The starting design is a 118-residue nanobody (VHH) against the hydroxyacylglutathione hydrolase GloC from Clostridiaceae, and it sits mainly on the target's loops. All structures and binding outcomes here come from prediction, and none has been measured.

Target sequence: MKMSVIQAGAYMTNCYMIIDENTNESIVIDPGDAPDALLKAFKATKTKLSFILLTHGHADHTAAVSEFKKEFGVDVYMNEDDSKLINSGEYMFGTTSENATKCVSDGDELQFGDIKIKCIKTPGHTPGGMCYLIGNCLFSGDTLFNSSIGRTDFPGGNFQTLIDAIKNKLMKLDENIVVYPGHGEKTTIGYEKTHNPFI

Starting nanobody: EVQLVESGGGLVQAGGSLRLSCAASGFTVSTYFMGWYRQAPGKQRVVVASIDMGGRTKYPDSVKGRFTISRDNAKNTVYLQMNSLKPEDTAVYYCAKWSLSRPGSDHWGQGTQVTVSS

The two are predicted to dock like this:
């Protein structure tokens, strides 16, 4: 498994490109801005895009989705609760053209090439926040950051819901799992378990 | 040093119009989520308009069709055009630069008073 990260836009959203080197199949997680730059970076991988994954429906994680859909014609996965907020036109969320074409739920498993993805629903930053576990890597979106957590005061957010999701689902994972957040630098479950000031 | 300076408030009769301005410095308005809050006496601040990085705009139902957010990138300025004003629109209006991810990192200005008389 090969992984690249490209920070997109003024919010420096981490867009992850994950490749199964055995099959040359790939996915993109959170193409959040800068569609021309992200498309160029993706095309340089010379891989077959299997689908797009969204950790949540805020616009800084979805704003290049329309361009990827147009270019590659692949499915986009997100939790239904955030997809509904996009459809209702909720502020801070993306637009209908950036919305999921298929939904994922807690405990679902996806696959591209020989690589399996475990879907973990972690509401609180948004009601449909998702983390994706791939091998030893957790793509946490805006649920868990290095030494911080997602804000919970936008529509559909809830602080206690987010804290409960982190403590009951993420802090139970192997401490060596590397966390790749939606913004900022990577961390580990073990580090956040002992050093995160919010948990 | 991010700064946001609101202007253009004042007293206006019901049915009238005002245009609010938000002059920004220390950052580029077109690369961030920008918006307007209002706060009436004794009430919580509420969002009345937003404009995203791609220029897409959203409004709550209470002002939709009457308020328009826009930006002038050359002047680094965000505007709120308020039409068909009602006494219920009386409030202090704040321009905001939003953080979308972490707690406690939004910026807003000092506000400008809008008073709508009947």
């Amino acid at each position: 498994m090969k992984m690249s990260v490209i920070q997109a836009g003024a919010y420096m959203t981490n867009c992850y490109m994950i490749i199964d080197e055995n099959t040359n199949e790939s996915i993109v997680i959170d193409p959040g801005d800068a569609p021309d730059a992200l498309l160029k970076a993706f095309k340089a991988t010379k891989t077959k895009l299997s689908f797009i994954l969204l950790t949540h429906g805020h616009a800084d994680h979805t704003a290049a989705v329309s361009e990827f859909k147009k270019e590659f014609g692949v499915d986009v996965y997100m939790n239904e609760d955030d997809s509904k907020l996009i459809n209702s036109g909720e502020y801070m969320f993306g637009t209908t053209s950036e919305n999921a074409t298929k939904c994922v739920s807690d405990g679902d498993e996806l696959q591209f090439g020989d690589i399996k993805i475990k879907c973990i629903k972690t509401p609180g930053h948004t009601p449909g926040g998702m983390c994706y576990l791939i091998g030893n890597c957790l793509f946490s979106g805006d649920t868990l950051f290095n030494s911080s957590i997602g804000r919970t005061d936008f529509p559909g957010g809830n602080f206690q819901t987010l804290i409960d999701a982190i403590k009951n689902k993420l802090m139970k994972l192997d401490e060596n799992i590397v966390v790749y957040p939606g913004h900022g630098e990577k961390t580990t479950i073990g580090y956040e378990k002992t050093h995160n000031p919010f948990i | 040093e991010v700064q946001l300076v609101e202007s253009g408030g004042g007293l206006v009769q019901a049915g009238g119009s005002l245009r609010l301005s938000c002059a920004a410095s220390g950052f580029t308005v077109s690369t961030y989520f920008m918006g307007w809050y209002r706060q009436a006496p004794g009430k919580q601040r509420v969002v009345v308009a937003s404009i995203d990085m791609g220029g897409r705009t959203k409004y709550p139902d209470s002002v939709k069709g009457r308020f328009t957010i826009s930006r002038d990138n050359a002047k680094n300025t965000v505007y709120l055009q308020m039409n068909s004003l009602k006494p219920e629109d009386t409030a202090v209006y704040y321009c905001a630069k939003w953080s979308l991810s972490r707690p406690g990192s939004d910026h807003w200005g000092q506000g400008t008073q809008v008073t709508v008389s009947s």

Numbering is sequential along each chain and follows no antibody scheme. In CDR1, the binder's Y32 and F33 cover target A10, Y11, A59 and M92. In CDR2, M53 lies against target Y11 and D60, while R56 and K58 reach the target stretch from G89 to E98. CDR3 spans target Y11, M92, F145, R151, F154 and H183. Each variant is compared with the parent sequence, meaning the best design up to that point.

## F33P

The CDR1 swap F33P is predicted to be damaging. Binder F33 rests on target A59 and M92 and hydrogen-bonds through its backbone to target Y11, whereas the variant cannot be placed reliably. Proline lacks an amide hydrogen and restricts the backbone, so it may disrupt that bond or the loop's shape.

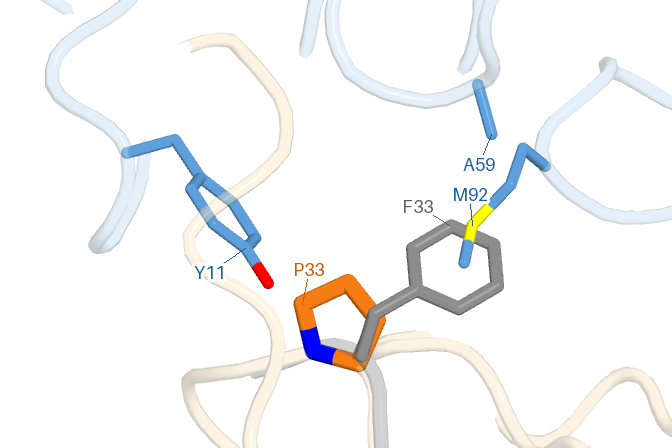
F33P is laid onto the parent's pose, with the old side chain in gray, the new one in orange, and target Y11, A59 and M92 in blue. Throughout, dashed lines are the polar contacts of just the one model drawn; some don't hold up in repeat predictions, and the text doesn't count them.

## D106S

D106S, in CDR3, is a predicted loss. The aspartate forms a salt bridge with target R151, and with serine the model finds no dependable binding position. A short, neutral side chain probably cannot stand in for that charge pair.

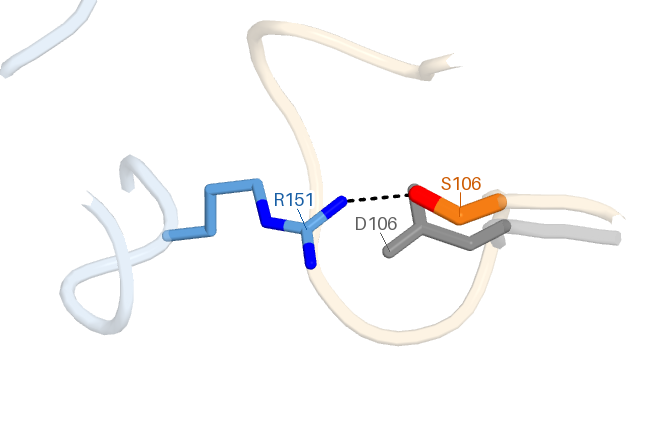
D106S is shown beside target R151.

## W98L

With W98L in CDR3, the modelled interface improves greatly, and this variant becomes the parent sequence. Like tryptophan, leucine touches target M92 and makes a backbone hydrogen bond to target Y11. Elsewhere, binder S50 meets target Y91, and binder K58 loses its bond to the backbone of target G94. The smaller side chain may let the nanobody seat more comfortably, though the contacts hardly explain so large a gain.

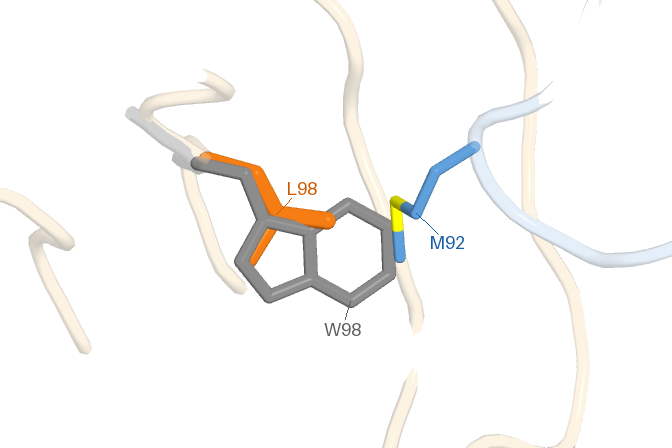
W98L is shown next to target M92.

## K58H

K58H, in CDR2, is predicted to be advantageous and is carried forward. Lysine lies along target G89, E90 and Y91 and bonds to the backbone of E90 and F93, while histidine keeps only the Y91 contact. Binder P103 gains target F198, and binder L98 leaves target M92. A compact ring may suit the target tyrosine better than a flexible, charged chain does.

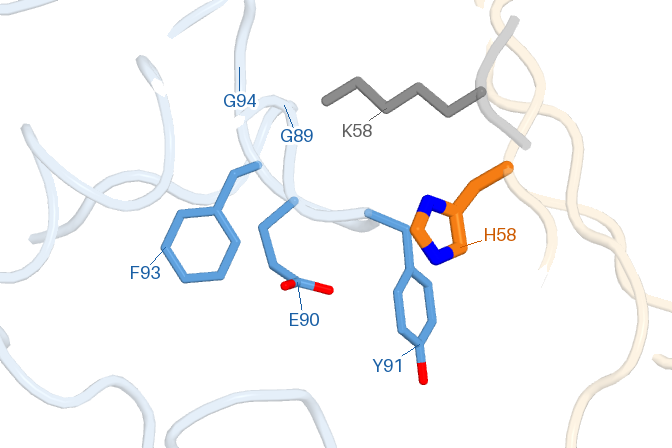
K58H appears with target G89, E90, Y91, F93 and G94.

## R102F

The CDR3 swap R102F is predicted to be tolerated, without displacing the parent sequence. Phenylalanine keeps arginine's contact with target F145 and adds H183, while binder S101 gains hydrogen bonds to target D142 and H183. These additions bring no clear benefit, but the positive charge appears dispensable.

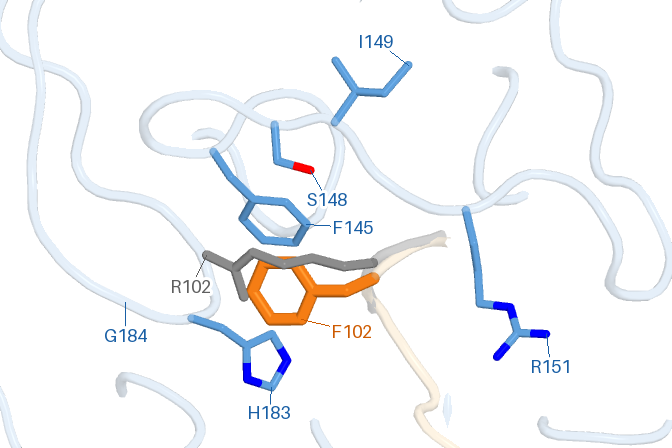
R102F is drawn among target F145, S148, I149, R151, H183 and G184.

## R102K

R102K comes out about level by the score and is not kept. Lysine leans on target F145 as arginine does, probably because both offer the ring a long hydrocarbon stem.

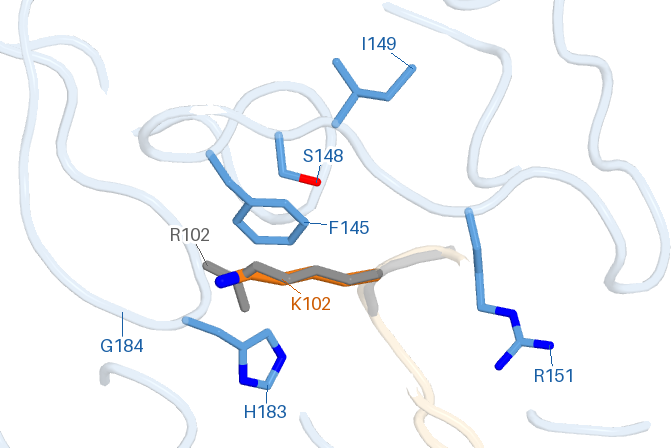
R102K is shown with nearby target residues, including F145 and H183.

## R102G

With R102G, the modelled interface deteriorates sharply. Where arginine rests against target F145, glycine only grazes F145, I149 and R151. Removing the side chain likely costs that packing and may also make CDR3 too flexible.

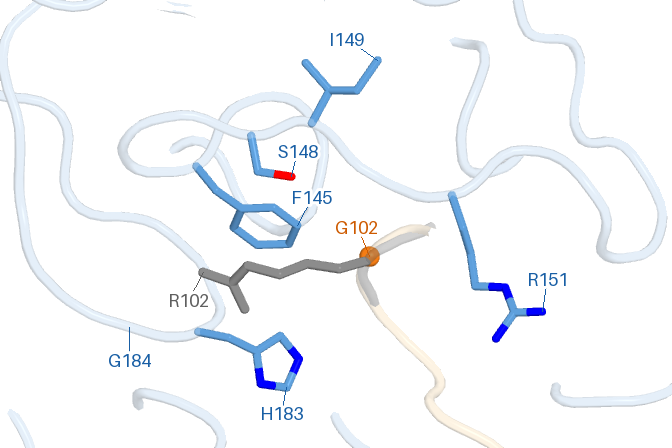
R102G is shown with target residues including F145, I149 and R151.

## S101L

S101L, in CDR3, is predicted to be neutral, so serine stays. Leucine retains the contacts with target F145 and H183, but the backbone bonds from binder positions 99 and 101 to target R151 disappear. Binder R102 and P103 also lose target F145 and F198, respectively. New packing of binder F33, H58 and L98 on target Y11, E90 and M92, in that order, may compensate.

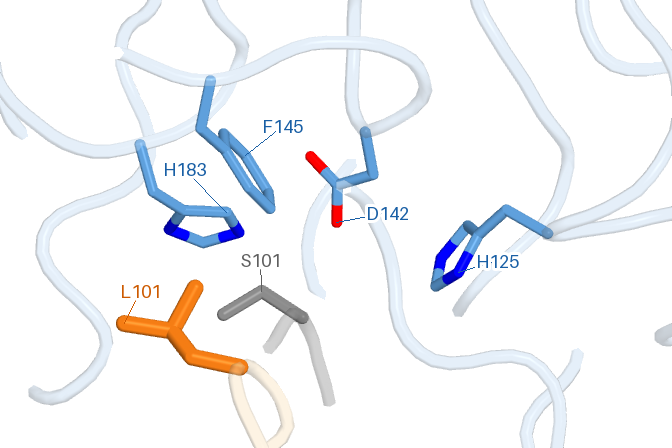
S101L appears among target H125, D142, F145 and H183.

## P103V

The CDR3 variant P103V is inferior by the score. Valine meets target R151 and F198 just as proline does, although binder M53 loses target A59. The local contacts do not explain the drop; proline's ring may help hold the loop in shape.

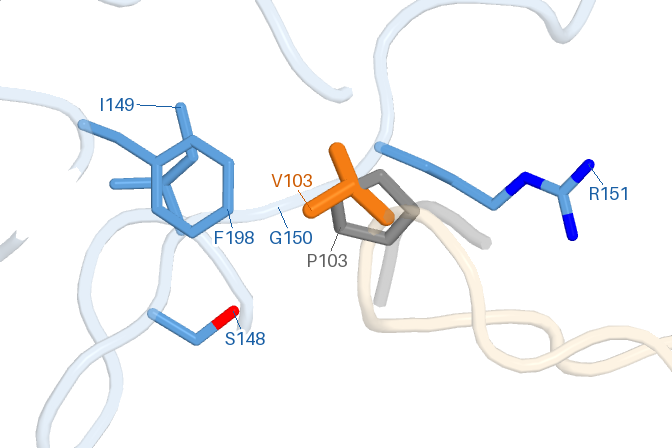
P103V is drawn with target S148, I149, G150, R151 and F198.

## M53L

M53L, in CDR2, leaves predicted binding about the same and is not adopted. Methionine lies against target Y11, A59 and D60, whereas leucine merely brushes target D33. This suggests that methionine's packing contributes little here.

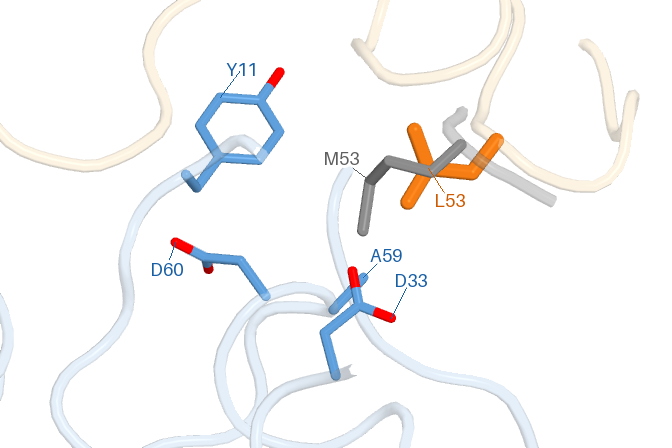
M53L is shown near target Y11, D33, A59 and D60.

## T31D

In CDR1, T31D is predicted to be tolerated, and the parent sequence stands. Threonine only skims target A10 and Y11, while aspartate sits more closely against A10. The position seems peripheral enough to accept a charge.

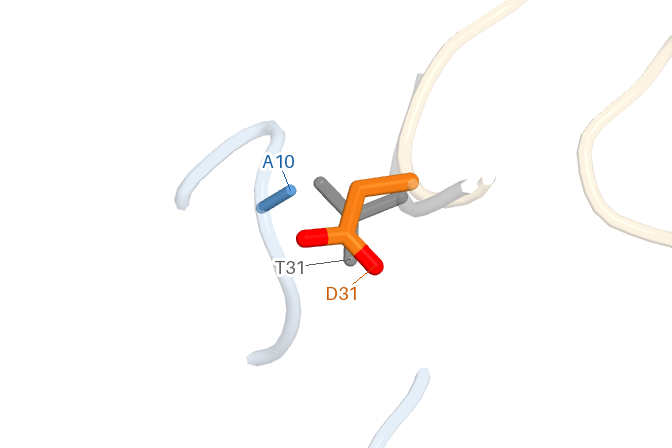
T31D appears beside target A10.

## R102M

R102M brings neither a predicted gain nor a loss, so arginine remains. Methionine preserves the contact with target F145. Together with the phenylalanine, lysine and glycine variants, this suggests that bulk matters more than charge at this position.

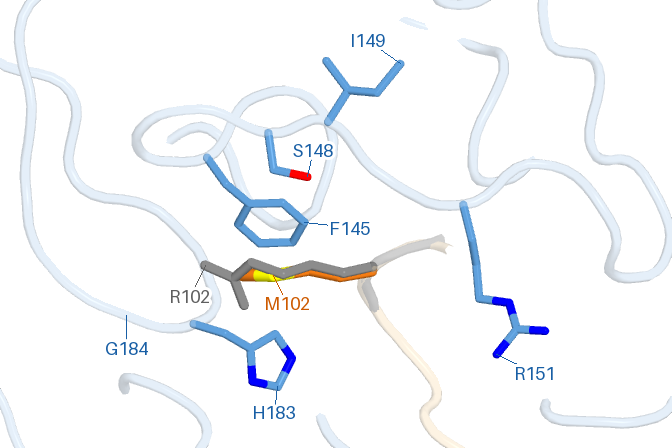
R102M is drawn with target residues including F145, S148 and H183.

## Y32F and F33A

Together, the CDR1 swaps Y32F and F33A are predicted to improve binding, and both enter the parent sequence. Binder F32 covers target A10 and Y11 as tyrosine does. Binder A33 gives up target A59 but keeps the M92 contact and the backbone bond to Y11. In CDR2, S50 now hydrogen-bonds to target Y91, while D52 settles against that tyrosine and bonds to the backbone of target M92. A smaller residue at 33 may let CDR2 approach, but neither swap is tested alone.

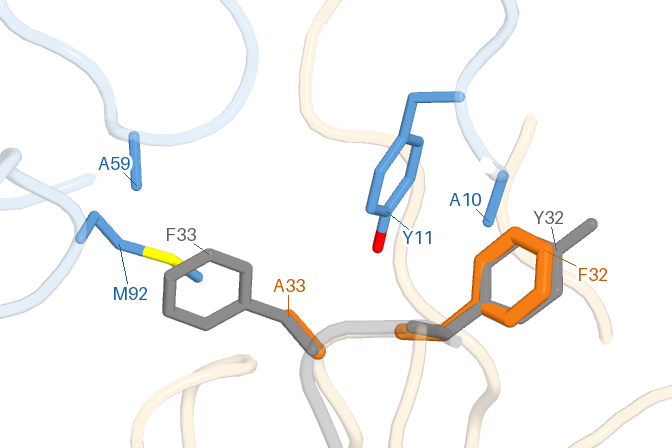
Y32F and F33A are shown with target A10, Y11, A59 and M92.

## F32Y and R102Q

Pairing F32Y with R102Q makes little difference by the score, and neither is kept. The restored tyrosine stays on target A10 and Y11 and adds a hydrogen bond to the A10 backbone. Glutamine retains arginine's contacts with target F145 and S148 but lacks the bond that arginine makes to the target H183 backbone in this parent. Both swaps may be neutral, or their effects may cancel.

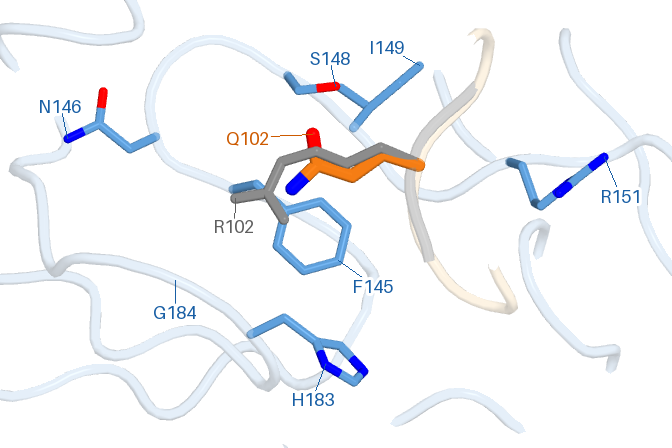
R102Q appears with target residues including F145, S148 and H183.

## L98D

L98D is predicted to impair binding. Aspartate keeps the backbone bond to target Y11 and forms a salt bridge with target R151, while binder D106 loses its own bridge to that arginine. Binder Y37 gains a bond to R151 and binder M53 reaches target M92, but binder A33 leaves M92 and binder S50 loses its bond to target Y91. The new charge may compete with D106 and unsettle a largely hydrophobic neighbourhood.

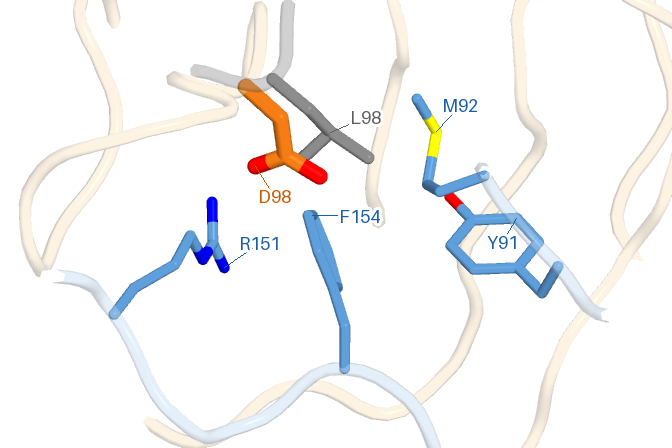
L98D is drawn among target Y91, M92, R151 and F154.

## The resulting design

The best design overall carries Y32F, F33A, K58H and W98L. It is far superior to the start by the score, and its interface is predicted with confidence.

Final nanobody: EVQLVESGGGLVQAGGSLRLSCAASGFTVSTFAMGWYRQAPGKQRVVVASIDMGGRTHYPDSVKGRFTISRDNAKNTVYLQMNSLKPEDTAVYYCAKLSLSRPGSDHWGQGTQVTVSS

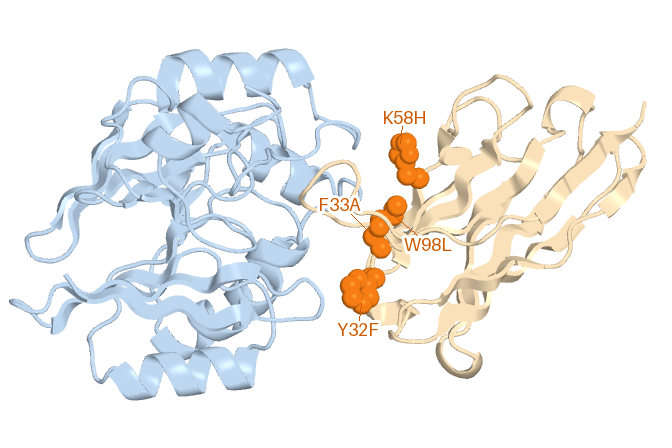
The whole final complex shows the target in pale blue and the binder in pale orange, with side chains that differ from the start as orange spheres.

Around target A10, Y11 and M92, the predictions favor an aromatic residue at binder position 32 and a backbone at 33 that can hydrogen-bond, with F32 and A33 the preferred pair. Leucine is favored over tryptophan or aspartate at 98. Binder L100 also packs here, though it is never varied. At target Y91, the preferred arrangement has histidine at binder position 58, alongside the small polar S50 and D52.

Across the rest of CDR3, the predictions favor aspartate at 106 to pair with target R151, proline at 103 against target R151 and F198, and a substantial side chain at 102, charged or not, against target F145. Positions 31, 53 and 101 accept the swaps tried. The models argue against proline at 33, an acid at 98, valine at 103, serine at 106 and, strongly, glycine at 102.